Student: A histidine, the first of three in a row, sits in the site where this antibody Fv meets its target, a bacterial cupin type-2 domain-containing protein.

The target sequence is: MLWRRAGHSDDHRPRGRVKTFEAFRNLRPILLAEGLTARAVNGERITMALVDLEPHSKSPDHHHENEQLGFVVNGSIEFRVGTDTRVLHAGDSYVIPSHVPHQATAGAEGATVVDIFAPVRADWEKLERSDPAPGRWP

The starting heavy and light chains are: VH: EVQLVESGGGLVQPGGSLKLSCAASGFTSSDYDMNWVRQAPGKGLEWVARIRNKSYGSDTYYADSVKDRFTISRDDSKNTAYLQMNNLKTEDTAVYYCARLDNNRGFSFDYWGQGTLVTVSS VL: QTVVTQEPSLTVSPGGTVTLTCGSSTGNITDLGTVNWVQQKPGQAPRGLIGSISTRSSGTPARFSGSLLGGKAALTLSGVQPEDEAEYYCLLPVAKNTVFGGGTKLTVL

This is the structural model for those sequences.
């Protein structure tokens, strides 16, 4: 369950079992697209997500209002941001400005990335989730 | 040019069996997810079965309504997908379409065959 | 069990603009959705129009555009032609199962 902004009335809202501290392995994965799953933590203004990409999986070419920063934790990704394309490996970072089209293709070993969005990905709140399971990392 | 041609439809009694074929040309069918989609007379489209491309081990998936009765398969040497339909019921009466799912561009059902009619009637 | 919802029917005048919507019972359709649109004219096989929300298939006229609209996928036809009279299906190709919407019958009058 995603964290919601707390206001003066927020102390009465159900918040689920998401806490200030949580291990990613305890989070319920979201199926974002075929071969792409996310375990997401929401702050007030920022979503941080651990995204697993299956080997050779491809995101759709897409865009969103959220500015997105991220980095590769494991594996490799051929990443296109706007007109720039690079093959990224563990330790490589990227910045996707608001509304810039982008597309990612995981390498033969798949990939794990951390993605950070501002504002929060409110559109992910109602997505189906599966039971917690180990991802590709840690 | 990409083409999909279905064949093998016909009239069969309830409890009977049929095997449909989807001959592909203009592309290597094992590089794509191949699907069967049916349309009962006067009704909408209903997904029936998928066989994944070879990179996904040609894994198979089925709609609940046909699970354990239908089997999708592929013969790479003939560039052809198949749907074996067993224990047919009157509600299986439909036009059966073969459709290609392109995971590389648009994630879309981009090419469809003309369909083959299956009539299950006593 | 996922249900995909579309308007049962819509009417538009030639040259007009119409928007068809596609919603999912499991929640919002996102920019990462792989929503497809297919067109089926009377007596014909379906044909792919749009994949991945907005990507036109080969041969899809420019008057067809796909987008997101308030957590739903949308197909907008601008400058509708009489030959656009057809049934339009959206579908969600999930990993194991694909779910079709019930279809929207578009009448051009």
């Amino acid at each position: 369950m995603l964290w919601r902004r707390a206001g003066h009335s927020d102390d009465h809202r159900p918040r689920g079992r998401v806490k200030t501290f949580e291990a990613f392995r305890n989070l319920r994965p979201i199926l974002l697209a075929e071969g792409l799953t996310a375990r997401a933590v929401n702050g007030e203004r920022i979503t941080m997500a651990l995204v697993d990409l299956e080997p050779h999986s491809k995101s759709p070419d897409h865009h969103h209002e959220n500015e997105q920063l991220g980095f590769v934790v494991n594996g490799s990704i051929e990443f296109r941001v706007g007109t720039d394309t690079r093959v990224l490996h563990a330790g490589d970072s990227y910045v996707i400005p608001s509304h810039v089209p982008h597309q990612a293709t995981a390498g033969a070993e798949g990939a794990t990335v951390v993605d950070i969005f501002a504002p929060v990905r409110a559109d992910w709140e109602k997505l189906e989730r599966s039971d917690p399971a180990p991802g590709r990392w840690p | 040019e990409v083409q999909l041609v279905e064949s093998g439809g016909g009239l069969v009694q309830p409890g009977g069996s049929l095997k449909l074929s989807c001959a592909a040309s203009g592309f290597t069918s094992s590089d794509y997810d191949m699907n069967w989609v049916r349309q009962a007379p006067g009704k909408g489209l209903e997904w029936v079965a998928r066989i994944r491309n070879k990179s996904y081990g040609s894994d198979t998936y089925y709609a609940d309504s046909v699970k354990d009765r239908f089997t999708i398969s592929r013969d790479d040497s003939k560039n052809t997908a198949y749907l074996q339909m067993n224990n047919l019921k009157t509600e299986d009466t439909a036009v059966y379409y073969c459709a290609r799912l392109d995971n590389n561009r648009g994630f879309s059902f981009d090419y469809w065959g003309q369909g083959t009619l299956v009539t299950v009637s006593s | 069990q996922t249900v995909v919802t579309q308007e049962p029917s819509l009417t538009v005048s030639p040259g007009g603009t119409v928007t068809l919507t596609c919603g999912s019972s499991t929640g919002n359709i996102t920019d990462l959705g792989t929503v497809n649109w297919v067109q089926q004219k009377p007596g014909q096989a379906p044909r792919g129009l749009i994949g991945s929300i907005s990507t036109r298939s080969s041969g899809t006229p420019a008057r067809f555009s796909g987008s997101l609209l308030g957590g739903k996928a949308a197909l907008t036809l601008s400058g509708v032609q009489p030959e656009d009279e057809a049934e339009y299906y959206c579908l969600l190709p999930v990993a194991k199962n694909t779910v079709f919407g019930g279809g929207t019958k578009l009448t051009v009058l």

Numbering runs sequentially along each chain. What surrounds that histidine?

Tutor: The structures and binding effects are all computed, and none has been tested experimentally. Target H62 lies against light-chain D31 and L32. Elsewhere, heavy-chain F107 rests on target K58 and P60, and heavy-chain R52 forms a salt bridge with target E34. Each variant is compared with the parent sequence, meaning the best design so far.

Student: Light-chain N28, in CDR-L1, grazes target A122, D123, K126 and L127. If the N28->M variant were made, would it lose grip?

Tutor: Yes, its grip is predicted to loosen. Methionine cannot be placed reliably, so contacts do not explain the loss.

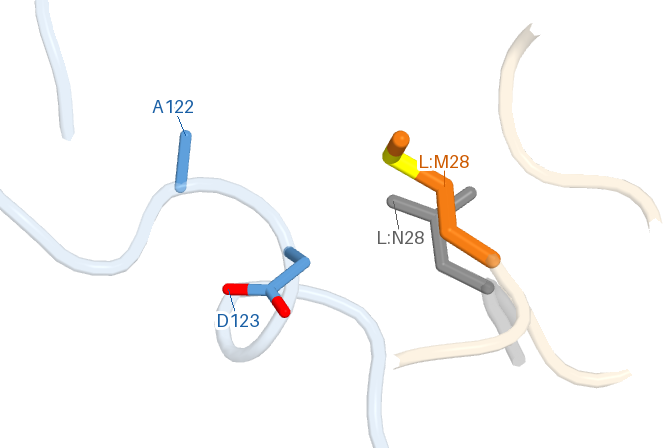
Light-chain N28->M near target A122 and D123, with the old side chain gray, the new one orange and target residues blue. Only one of the repeated predictions is pictured each time, with dashes for its possible hydrogen bonds; only those that persist from model to model count as bonds in the text.

Student: Heavy-chain N104, in CDR-H3, brushes target K58, and light-chain T26, in CDR-L1, rests against target E128. How would a binder carrying N104->Q and T26->W fare?

Tutor: Likely far worse than the parent sequence, with no dependable pose. Both side chains grow, so crowding is possible, but neither mutation can be blamed alone.

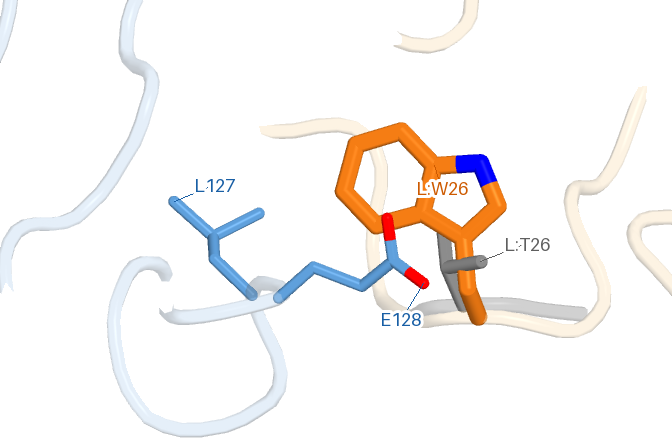
Light-chain T26->W beside target L127 and E128.

Student: If we introduced heavy-chain F107->I, replacing the CDR-H3 ring over target K58 and P60, should we expect improvement?

Tutor: No, expect a decline. The new contacts are uncertain, but a flat ring may cover proline and the lysine's carbon chain better than branched isoleucine does.

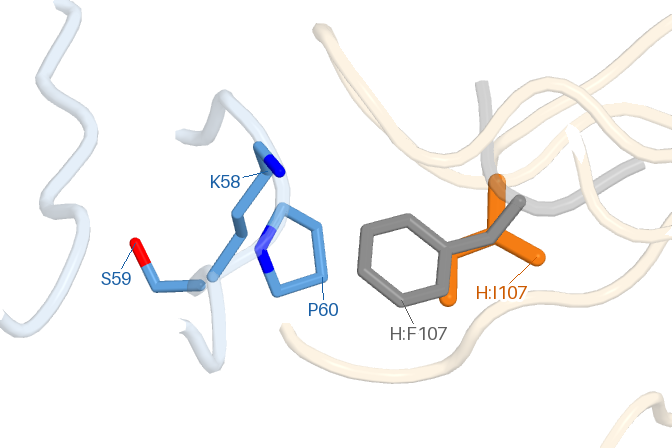
Heavy-chain F107->I with target K58, S59 and P60.

Student: With light-chain T26->D, changing the threonine against target E128, does the binder hold on as well as before?

Tutor: No, it is predicted to hold far less well. Its placement is unresolved, though aspartate would plausibly repel the glutamate. A small, neutral side chain may suit this spot.

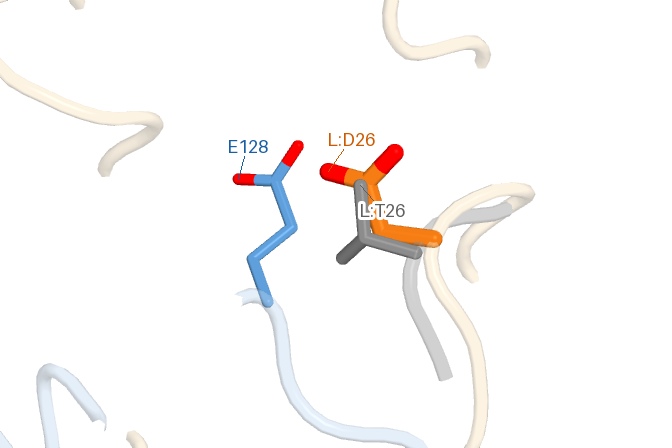
Light-chain T26->D next to target E128.

Student: Heavy-chain N104 has only that faint contact with target K58. Does N104->G enhance binding?

Tutor: No, it sharply reduces predicted binding, and no trustworthy pose emerges. So faint a contact hardly explains this; perhaps glycine makes CDR-H3 too flexible.

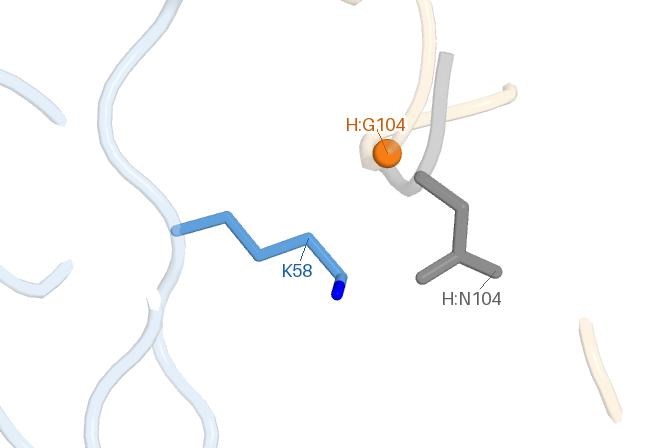
Heavy-chain N104->G near target K58.

Student: Heavy-chain F107 covers target K58 and P60, while light-chain L32, in CDR-L1, meets target L32 and H62. Would a variant with heavy-chain F107->W and light-chain L32->T lose grip?

Tutor: Yes, its modelled grip loosens greatly, leaving the geometry unclear. The larger ring may fit poorly, or threonine may sacrifice hydrophobic contact; the effects cannot be separated.

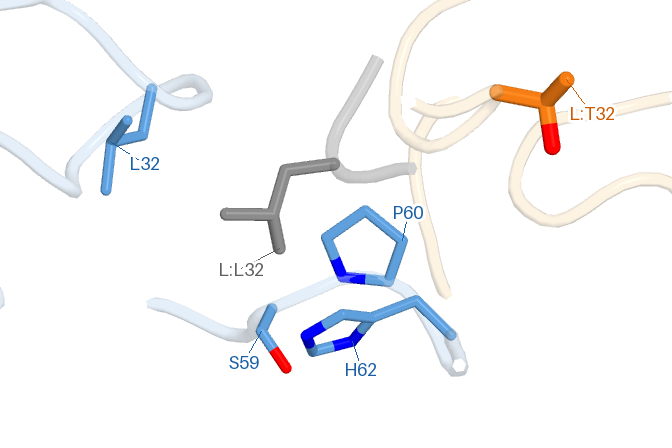
Light-chain L32->T among target L32, S59, P60 and H62.

Student: Suppose light-chain N28, at the fringe of target A122, D123, K126 and L127, undergoes N28->V. How would the binder fare?

Tutor: Likely better, and this becomes the parent sequence. Valine settles against target K126, and heavy-chain Y56 gains a hydrogen bond to the backbone of target H56. Since methionine fares worse, compact shape probably matters more than hydrophobicity alone beside this target helix.

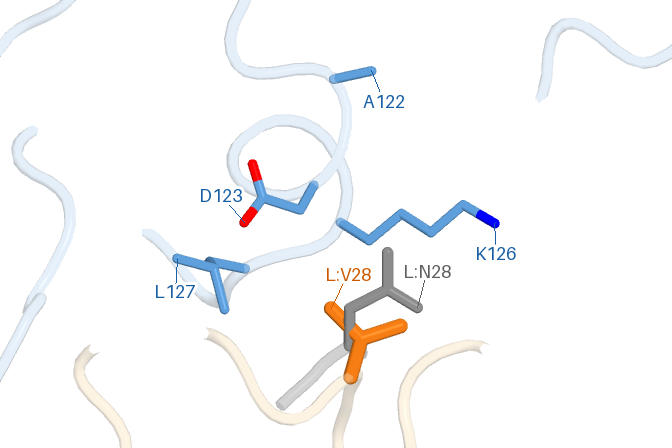
Light-chain N28->V with target A122, D123, K126 and L127.

Student: Light-chain V28 now touches target K126, and nearby light-chain T30 touches target D123 and L127. Should we expect improvement from V28->Y with T30->R?

Tutor: No, expect a steep decline. Neither side chain can be located with confidence. Either or both may be too bulky for this stretch of the target.

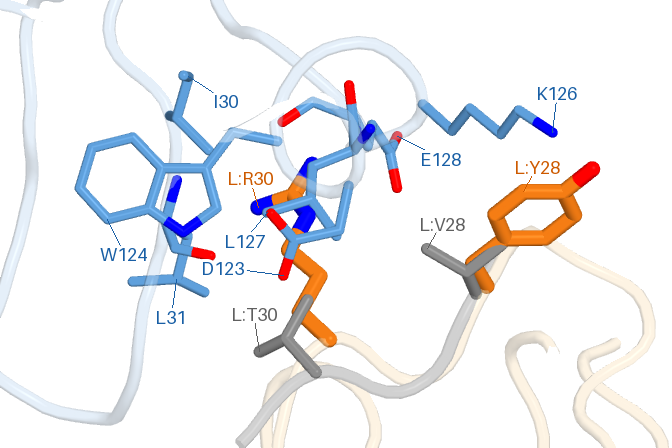
Light-chain V28->Y and T30->R near target D123, W124, K126 and L127.

Student: Heavy-chain R52, in CDR-H2, pairs with target E34, and heavy-chain F107 now lies over target K58, S59 and P60. Does the R52->K, F107->V variant hold on as well?

Tutor: No, its computed hold is much weaker, and its pose is uncertain. Lysine keeps the charge but may miss arginine's geometry, while valine, like isoleucine, lacks the ring. Either could contribute.

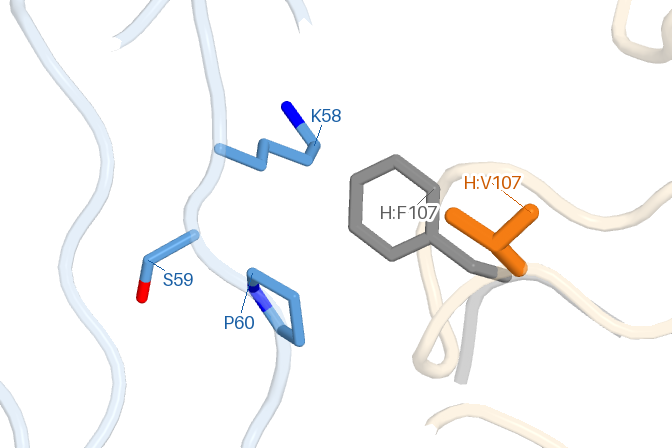
Heavy-chain F107->V beside target K58, S59 and P60.

Student: Heavy-chain S55, in CDR-H2, has no consistent target contact, and heavy-chain N103, in CDR-H3, skims target K58. Does S55->I with N103->V enhance binding?

Tutor: Yes, it enhances predicted binding, and both mutations join the parent sequence. Isoleucine leans on target H56, while valine still only skims target K58. Heavy-chain R50 gains a salt bridge with target E34, and heavy-chain Y56 a hydrogen bond to the backbone of target S57. The added packing may help, but neither mutation is assessed alone.

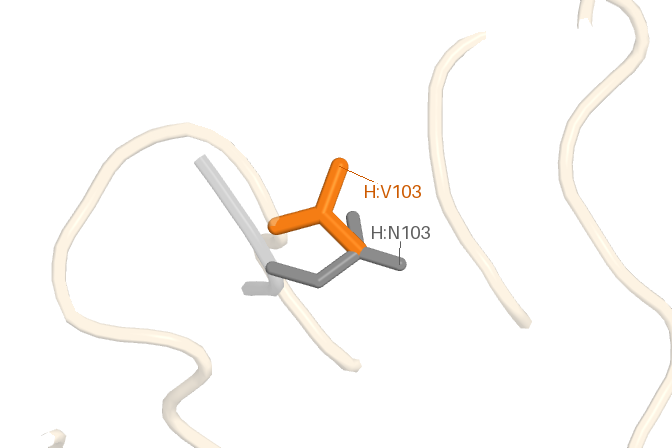
Heavy-chain N103->V, with no target residue close enough to be drawn.

Student: With heavy-chain I55 on target H56 and light-chain T30 on target D123 and L127, would I55->Q plus T30->Y cost the binder grip?

Tutor: Yes, its grip is expected to loosen greatly. Without a reliable structure, lost nonpolar packing and crowding by tyrosine both remain possible causes.

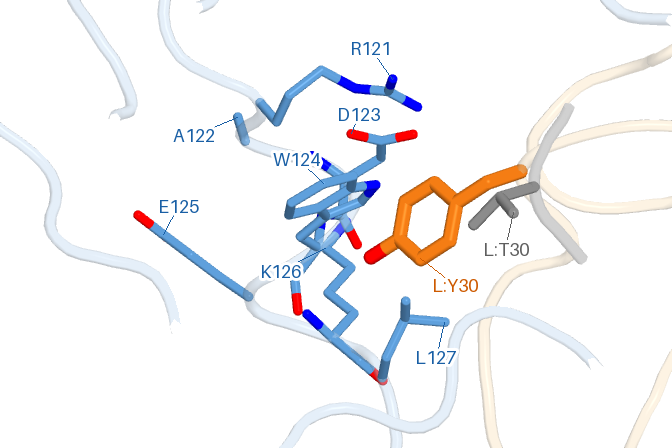
Light-chain T30->Y alongside target residues R121 through L127.

Student: Light-chain S52, in CDR-L2, just reaches target P60. Were the binder to carry S52->T, how would it fare?

Tutor: Likely worse than the parent sequence. Threonine sits against target P60, and light-chain L32 gains contact with that proline too. These added contacts do not explain the decline.

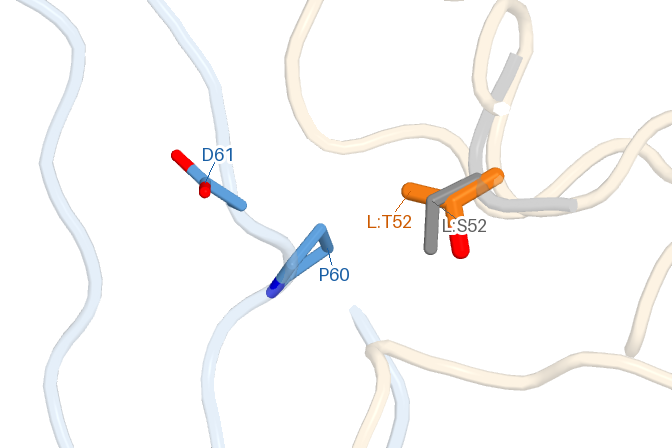
Light-chain S52->T near target P60 and D61.

Student: Light-chain D31, in CDR-L1, lies against target H62 and H64 and forms a salt bridge with target R121, but is near the like-charged target D123. Should we expect D31->A to improve the binder?

Tutor: No, expect a large decline. Alanine's position is uncertain, but losing the salt bridge and histidine contacts probably outweighs any relief from repulsion.

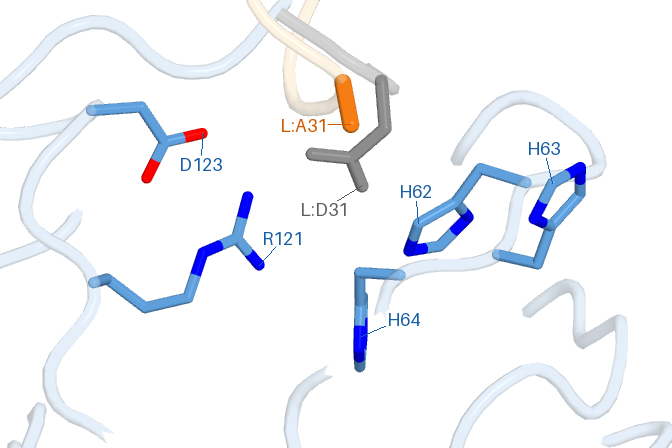
Light-chain D31->A with target H62, H63, H64, R121 and D123.

Student: Heavy-chain Y56, in CDR-H2, rests on target H56 and hydrogen-bonds to the backbone of target H56 and S57. Does the Y56->K variant hold on as well as before?

Tutor: Yes, and it is predicted to hold even better, so the mutation is kept. Lysine retains contact with target H56, forms a salt bridge with target E54 and hydrogen-bonds to the backbone of target P55. Its carbon chain seems to preserve packing while its charge complements the glutamate.

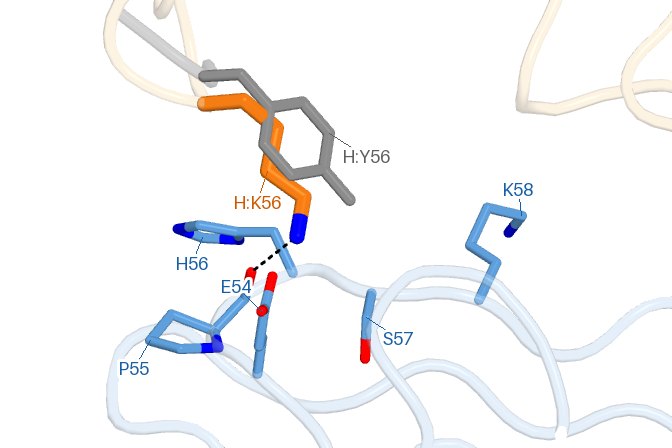
Heavy-chain Y56->K beside target E54, P55, H56, S57 and K58.

Student: Which design ranks highest overall?

Tutor: The one carrying light-chain N28->V and heavy-chain S55->I, Y56->K and N103->V. It is predicted to bind far better than the start, with moderate confidence in its modelled interface.

Its sequence is: VH: EVQLVESGGGLVQPGGSLKLSCAASGFTSSDYDMNWVRQAPGKGLEWVARIRNKIKGSDTYYADSVKDRFTISRDDSKNTAYLQMNNLKTEDTAVYYCARLDVNRGFSFDYWGQGTLVTVSS VL: QTVVTQEPSLTVSPGGTVTLTCGSSTGVITDLGTVNWVQQKPGQAPRGLIGSISTRSSGTPARFSGSLLGGKAALTLSGVQPEDEAEYYCLLPVAKNTVFGGGTKLTVL

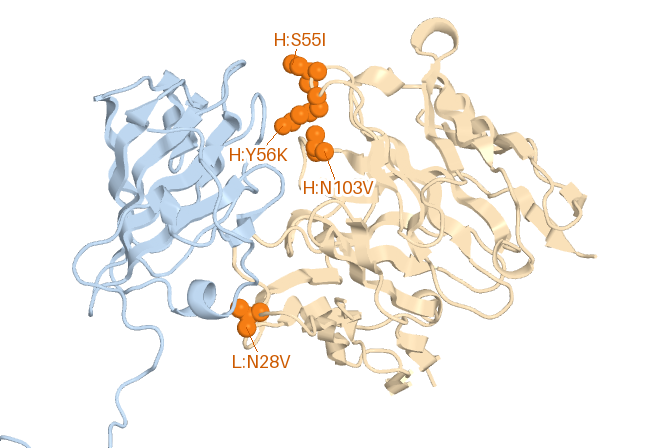
The whole final complex, with the target pale blue, the binder pale orange and side chains that differ from the start as orange spheres.

Student: What does this target want from a binder?

Tutor: The predictions favor matched charges: positive heavy-chain R50, R52 and K56 facing the target's E34 and E54, and negative light-chain D31 facing target R121 beside the histidines.

They also favor nonpolar packing from heavy-chain I55 on target H56 and from light-chain L32 on target L32, P60 and H62. Compact light-chain T26, V28 and T30 suit the target stretch from D123 to E128. Heavy-chain N104, which ends up against target K58, is worth keeping. So is heavy-chain F107, although its earlier contacts are not evident in the final model.

The predictions disfavor an acid at light-chain 26, alanine at light-chain 31, threonine at light-chain 52 and glycine at heavy-chain 104. Long or bulky replacements in CDR-L1 also look unfavorable, though most of that evidence comes from paired mutations.